# Designing a minibinder for a Xenorhabdus DUF3850 protein

A binding site built from loops, helices and strands, with hydrophobic side chains scattered among polar ones, poses a chemical problem: a binder must cover the greasy groups without stranding the polar groups away from water. Here a 94-residue helical minibinder faced such a site on a DUF3850 domain-containing protein from Xenorhabdus. All structures and binding changes were computed, not measured.

Target sequence: MFDVRLPTQRINTMEINKMTKGTMNTIHNLKIRSVDFNAINGGDKKAEFRINDHEYKKGDFLGLHEIDDNDNFTSDSIFVKVTDVTVIDSDLYPQIGGEFVLLSFELSSMSYVFA

Starting binder: SEEAEAEAVAKAFEKSMEIIKEIAKAKTFEEGDALLDKIDETIESAKISRGNKTILKIMQMSTLKNALKGDSPDMRRLKAKVKRIIVALKKKLQ

Here is the predicted structure of the unmutated complex.
Amino acid sequence: MFDVRLPTQRINTMEINKMTKGTMNTIHNLKIRSVDFNAINGGDKKAEFRINDHEYKKGDFLGLHEIDDNDNFTSDSIFVKVTDVTVIDSDLYPQIGGEFVLLSFELSSMSYVFA
Amino acid sequence: SEEAEAEAVAKAFEKSMEIIKEIAKAKTFEEGDALLDKIDETIESAKISRGNKTILKIMQMSTLKNALKGDSPDMRRLKAKVKRIIVALKKKLQ
């Protein structure tokens, strides 16, 4: 028989409902390097700076899918909830080339399941 | 509707979680592997978007990956397949 140890706190229907309703607020799937993945999963890193190439909104989720040094996906991912979106462009910094976002986020109970 | 899809996702999540629990009763890689197929079929049959099917499969396979704690040859083989499934699913994300 296989040794299967499910978490003592399971992801419940209410959390899935929040994530599904967040699909109106969208799940954005992003690649993330191992160093940043580990920093986020460990609680040290709580924001990501990205090109503004999605319609990011507060309440959306980010699916952060780990890639290794060879740009291959690993089997590890974390899901975080966006708590703030700050657009950074030439109105704010006149010499910046392009439009970027600072995405602030928090770990959710869903993140425990994936890590 | 969005509410109908949310309910369908939740239902598919609960059904596939029950199948994950059945893996504890499996004795061989082949029995475990058949249950992996059942999880896939359960999520595929749900009336939810393709993107949400892919995400839900990644969620459930990741839960299973982290739940498999044994070190027998059959366990290692099953866990390795679960990891390969997760990687393949990630390649389908947009």

Target residues are labelled as such; all others, and all mutations, belong to the binder.

1. The first variant combined E14A, K21R, L56M and M75T. E14 had hydrogen-bonded to target T13, K21 lay against target L6, M75 met target F2 and D3, and L56 had no lasting partner. With these mutations, predicted affinity rose, and the variant became the running best. R21 kept target L6 despite the nearby positive charge of target R10, T75 kept target F2, and I23 gained target F2 and V4. The added packing may have outweighed the lost hydrogen bonding.

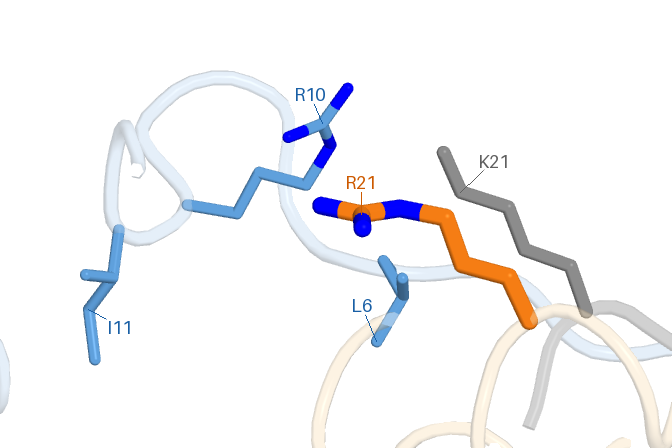
K21R, with the old side chain gray, the new one orange, and target L6, R10 and I11 blue. Here and below, any dashes link polar atoms that lie close in one sampled model; the discussion ignores those that don't recur across predictions.

2. Next came A6I, M59D, K69E and K90R. A6 had touched target M24, M59 a hydrophobic patch including target F79 and F114, K69 target D3 and R5, and K90 target H65 and F73. The set likely made a far looser binder than the running best. No reliable pose emerged; the cost of burying aspartate in methionine's place is one possible reason.

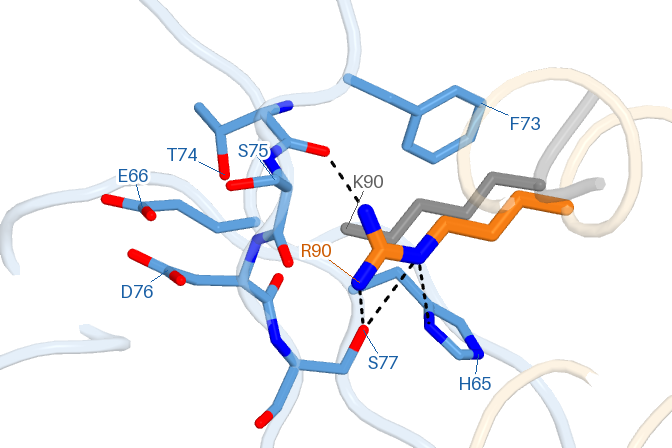
K90R beside target H65, F73 and D76.

3. This variant carried A6E, K27E, A67R and V87R. A6 had met target M24, K27 grazed target M1, A67 paired with the target R5 backbone, and V87 rested on target F73 and T74. With these applied, binding was presumably reduced. E6 hydrogen-bonded to target N25 and R67 reached target P7, but M17 left target L6. New polar contacts perhaps repaid too little of the cost of shedding water.

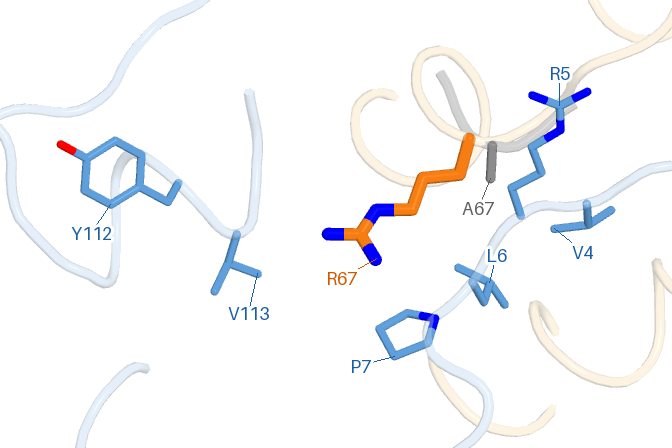
A67R beside target R5, L6 and P7.

4. E7D, F29Y and K90R followed. E7 had no steady partner and F29 only brushed target F2, whereas K90 hydrogen-bonded to target T74, D76 and S77. Modelled with the target, the variant seemed a much weaker binder. It could not be placed with confidence. Sharing K90R with variant 2 cast suspicion on arginine's broad head, although that mutation was never tested alone.

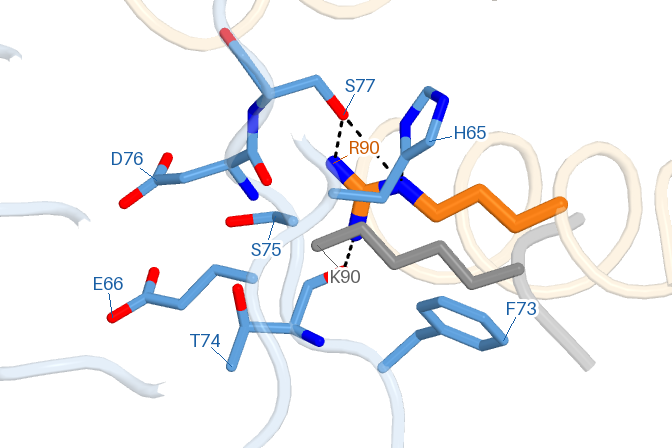
K90R with target T74, D76 and S77.

5. A10Y, G32W, I55H and I86Y each introduced a ring. A10 had grazed target I16 and N17, and G32 target F2; I55 packed against target F79 and F114, and I86 against target S75. The computed verdict was greatly worsened binding. The binder took a different pose, with H55 against target F49 and R50, suggesting that the original fit could not accommodate these rings together.

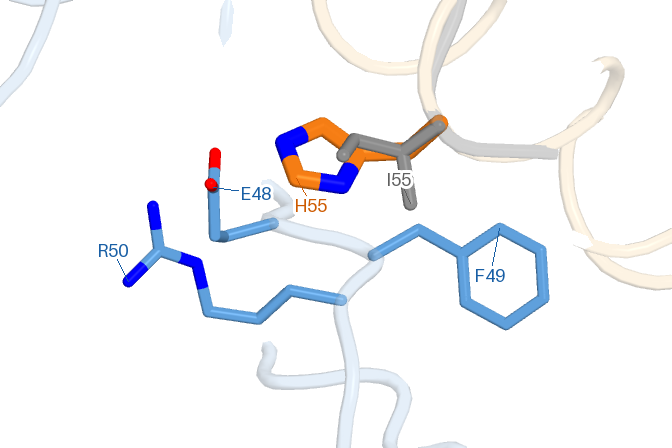
I55H near target E48, F49 and R50, with the old binder laid onto the new pose.

6. F29M, I58T and V87L came together. F29 had skimmed target F2, I58 lightly touched target H65 and S77, and V87 lay on target F73 and T74. The net prediction was much poorer binding. L87 kept its partners and M29 settled onto target F2, but the first helix lost contacts with target M24 and L6, possibly outweighing that gain.

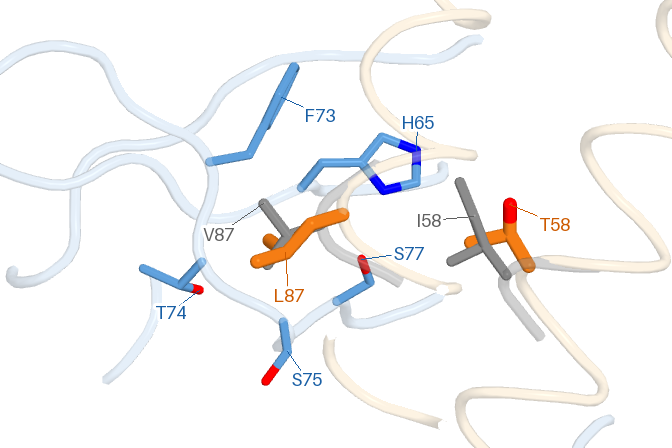
V87L and I58T near target H65, F73 and T74.

7. I55F, K83Y and I86H replaced a residue touching target F79 and F114 and two touching target S75. When these went in, predicted affinity fell sharply. No dependable complex was found, so contacts could not explain the result.

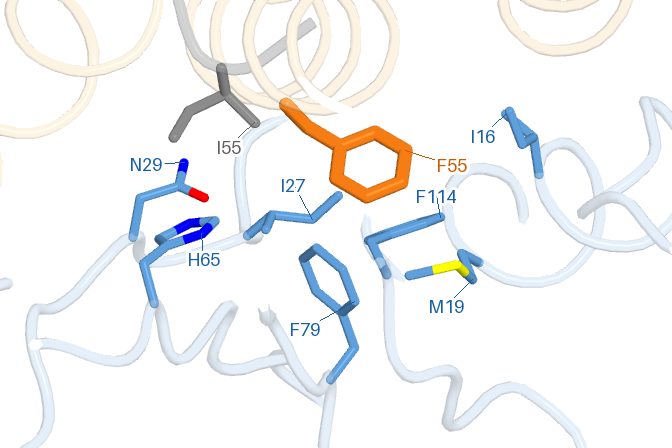
I55F among target I27, F79 and F114.

8. V9E, M17F and I55L altered residues resting, respectively, on target F114, target L6, and target F79 and F114. They likely made a tighter binder, and the variant became the running best. E9 hydrogen-bonded to the backbone of target T23 and M24, F17 spanned target L6 and I16, and L55 nestled against target M24, I27 and F79. A larger hydrophobe at 17 and different branching at 55 plausibly improved the fit, though no mutation was isolated.

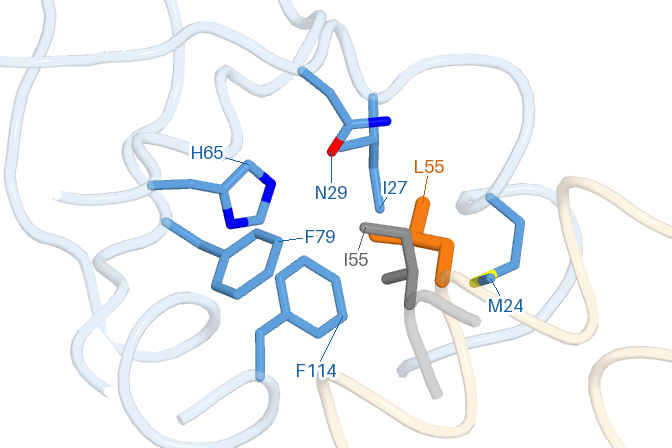
I55L among target M24, I27 and F79.

9. Next were E7Q, F13E and A24Y. E7 had formed a salt bridge with target K21, F13 covered target I16 and T20, and A24 met target V4. With these applied, modelled binding was reduced. The pose shifted, Y24 moved to target L6, and E13 formed a salt bridge with target R10. This apparently did not make up for losing the old bridge and the phenyl ring's packing.

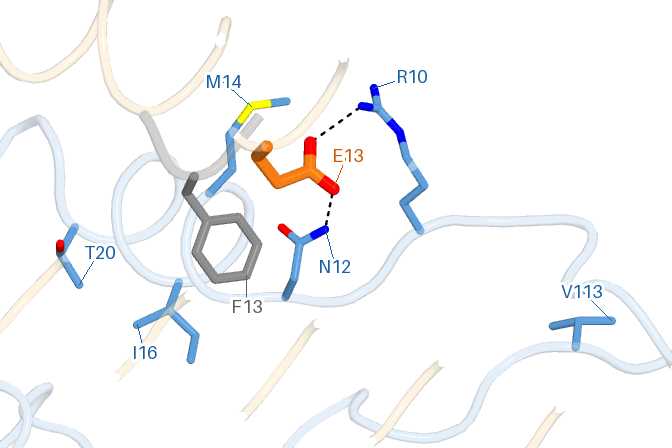
F13E near target R10, N12 and I16.

10. This variant joined E7Q, A10S, L68V and K69E. E7 had paired with target K21, A10 touched target N17 and K21, L68 target F2, and K69 target D3 and R5. In the modelled complex, it seemed a weaker binder. The salt bridge vanished and S10 only grazed target N17, while V68 kept target F2. E69 retained its backbone hydrogen bond but brought negative charge near target D3, another possible cost.

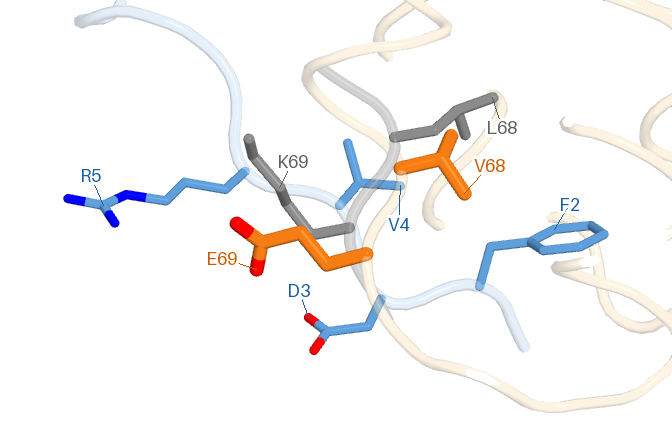
K69E and L68V beside target F2, D3 and R5.

11. F13Y, I23Y and M56K followed. F13 had covered target I16 and T20, I23 packed against target F2 and V4, and M56 brushed target M24. The predicted verdict was far worse binding. In a shifted pose, Y13 met target T13 and I16, K56 hydrogen-bonded to target N17, and Y23 scarcely reached target F2. Weakened hydrophobic packing was a likely contributor.

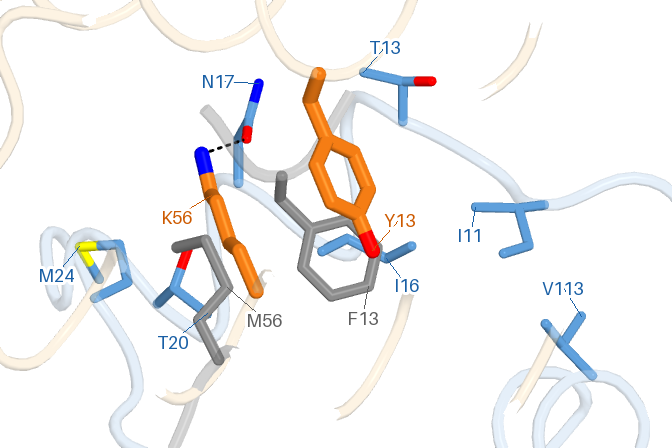
F13Y and M56K near target T13, I16, N17 and T20.

12. T28S, Q60M and K90L came next. T28 had grazed target F2, Q60 lacked a steady partner, and K90 hydrogen-bonded to target T74, D76 and S77. The net prediction was improved binding, making this the running best. L90 gave up those bonds but still lay on target H65 and F73, while F13 gained target M24 and F114, and F17 gained target V113. Lysine's hydrocarbon stem may have mattered more than its charged tip, although S28 and M60, both at the fringe, could have contributed.

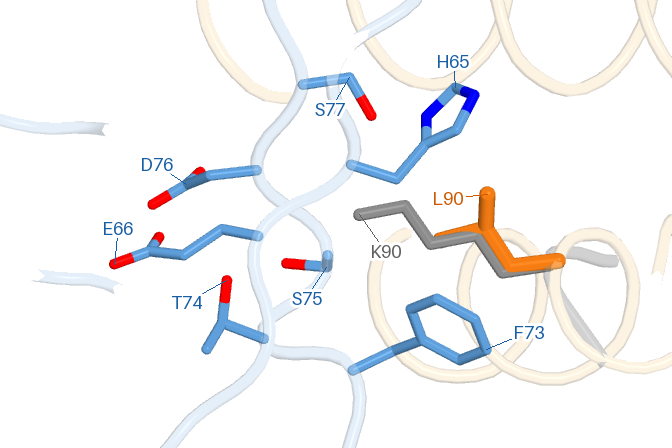
K90L beside target H65, F73 and S77.

13. This variant carried A6S, A10T, R21L and T63E. A6 had skimmed target K21 and G22, A10 met target N17, R21 met target L6, and T63 hydrogen-bonded to the target V113 backbone. With these mutations, computed affinity fell steeply. S6 and T10 found hydrogen bonds, but E63 lay against target M110 without threonine's bond, which a carboxylate cannot donate. F13 and F17 also lost packing, probably adding to the cost.

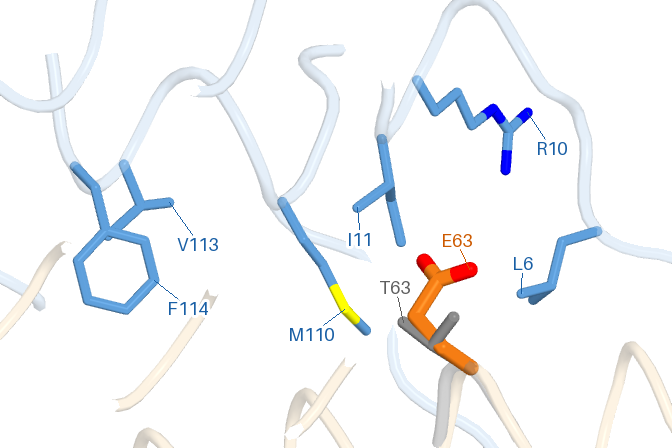
T63E near target M110, V113 and F114.

14. E9R, F17Y, R21F and L78I were combined. E9 had touched target M24, F17 target L6, I16, V113 and F114, R21 target L6, and L78 target F2. The result was likely a far looser binder than the running best. The pose shifted, and Y17 left its hydrophobic partners and hydrogen-bonded to the target Q9 backbone. Its hydroxyl may have been unwelcome in that nonpolar cluster.

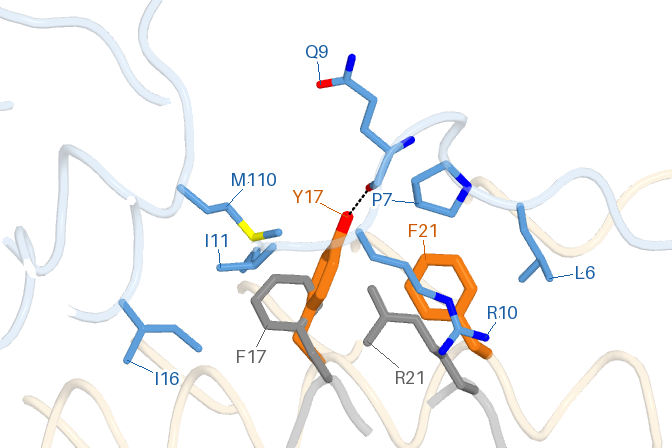
F17Y and R21F near target L6, Q9 and R10.

15. L55M, N66I and Q94E followed. L55 had contacted target M24, I27 and F79, N66 hydrogen-bonded to the target A115 backbone, and Q94 lay against target K31 and F73. With these applied, binding was predicted to be greatly reduced. E94 gained a salt bridge to target K31, but M55 lost target M24, I66 lost the hydrogen bond, and F13 and F17 lost some packing. An ion pair at the chain's end presumably could not compensate.

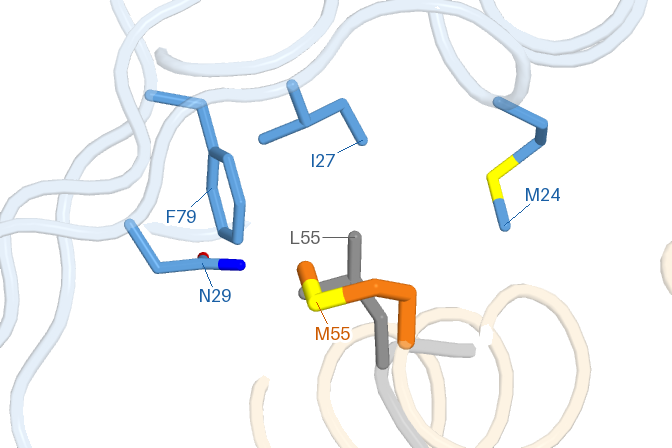
L55M among target M24, I27 and F79.

16. F13Y, I20V and R21Y altered the first helix. F13 had touched target T20, M24 and F114, while I20 and R21 shared target L6. Modelled in complex, the variant seemed a weaker binder. Y13 met target I16 and F114, and Y21 hydrogen-bonded to target R10, but F17 lost target L6 and F114. Again, a polar gain apparently failed to offset lost packing.

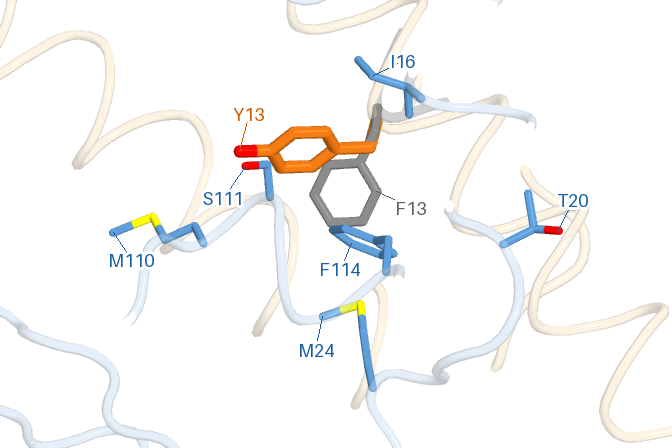
F13Y near target I16, T20, M24 and F114.

The overall best was variant 12, predicted to bind far better than the starting design. It carried E14A, K21R, L56M and M75T from variant 1, V9E, M17F and I55L from variant 8, and its own T28S, Q60M and K90L.

Final binder: SEEAEAEAEAKAFAKSFEIIREIAKAKSFEEGDALLDKIDETIESAKISRGNKTLMKIMMMSTLKNALKGDSPDTRRLKAKVKRIIVALLKKLQ

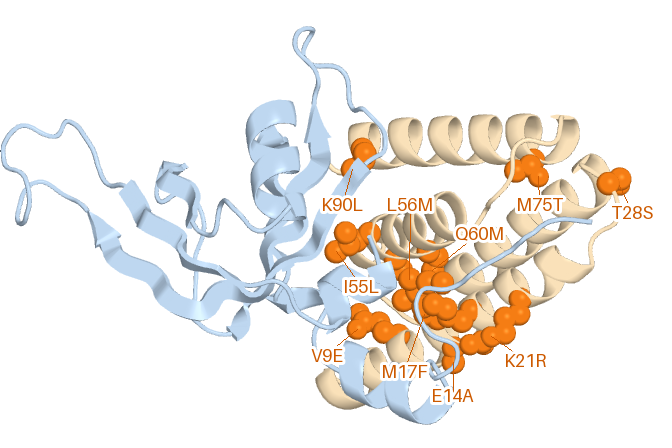
The final complex, with the target pale blue, the binder pale orange, and side chains differing from the start as orange spheres.

The predictions favored a hydrophobic centre: phenylalanines at 13 and 17, leucine at 55 and methionine at 59, together covering target L6, I16, M24, I27, F79 and F114. Around it, they favored aliphatic side chains at 23, against target F2 and V4, and at 90, against target H65 and F73, with arginine at 21 lying on target L6. Polar support came from T63 and N66 bonding to the backbone of target V113 and A115, K65 pairing with target D76, and backbone bonds from A67 and K69 to target R5 and D3.

The predictions disfavored variants with hydroxyls at 13 or 17, acids at 13, 59, 63 or 69, rings or methionine at 55, arginine at 90, or residues larger than alanine at 6 and 10. Because mutations always came in groups, these preferences remain inferences. The broad pattern favored preserving hydrophobic packing over trading it for another hydrogen bond or salt bridge.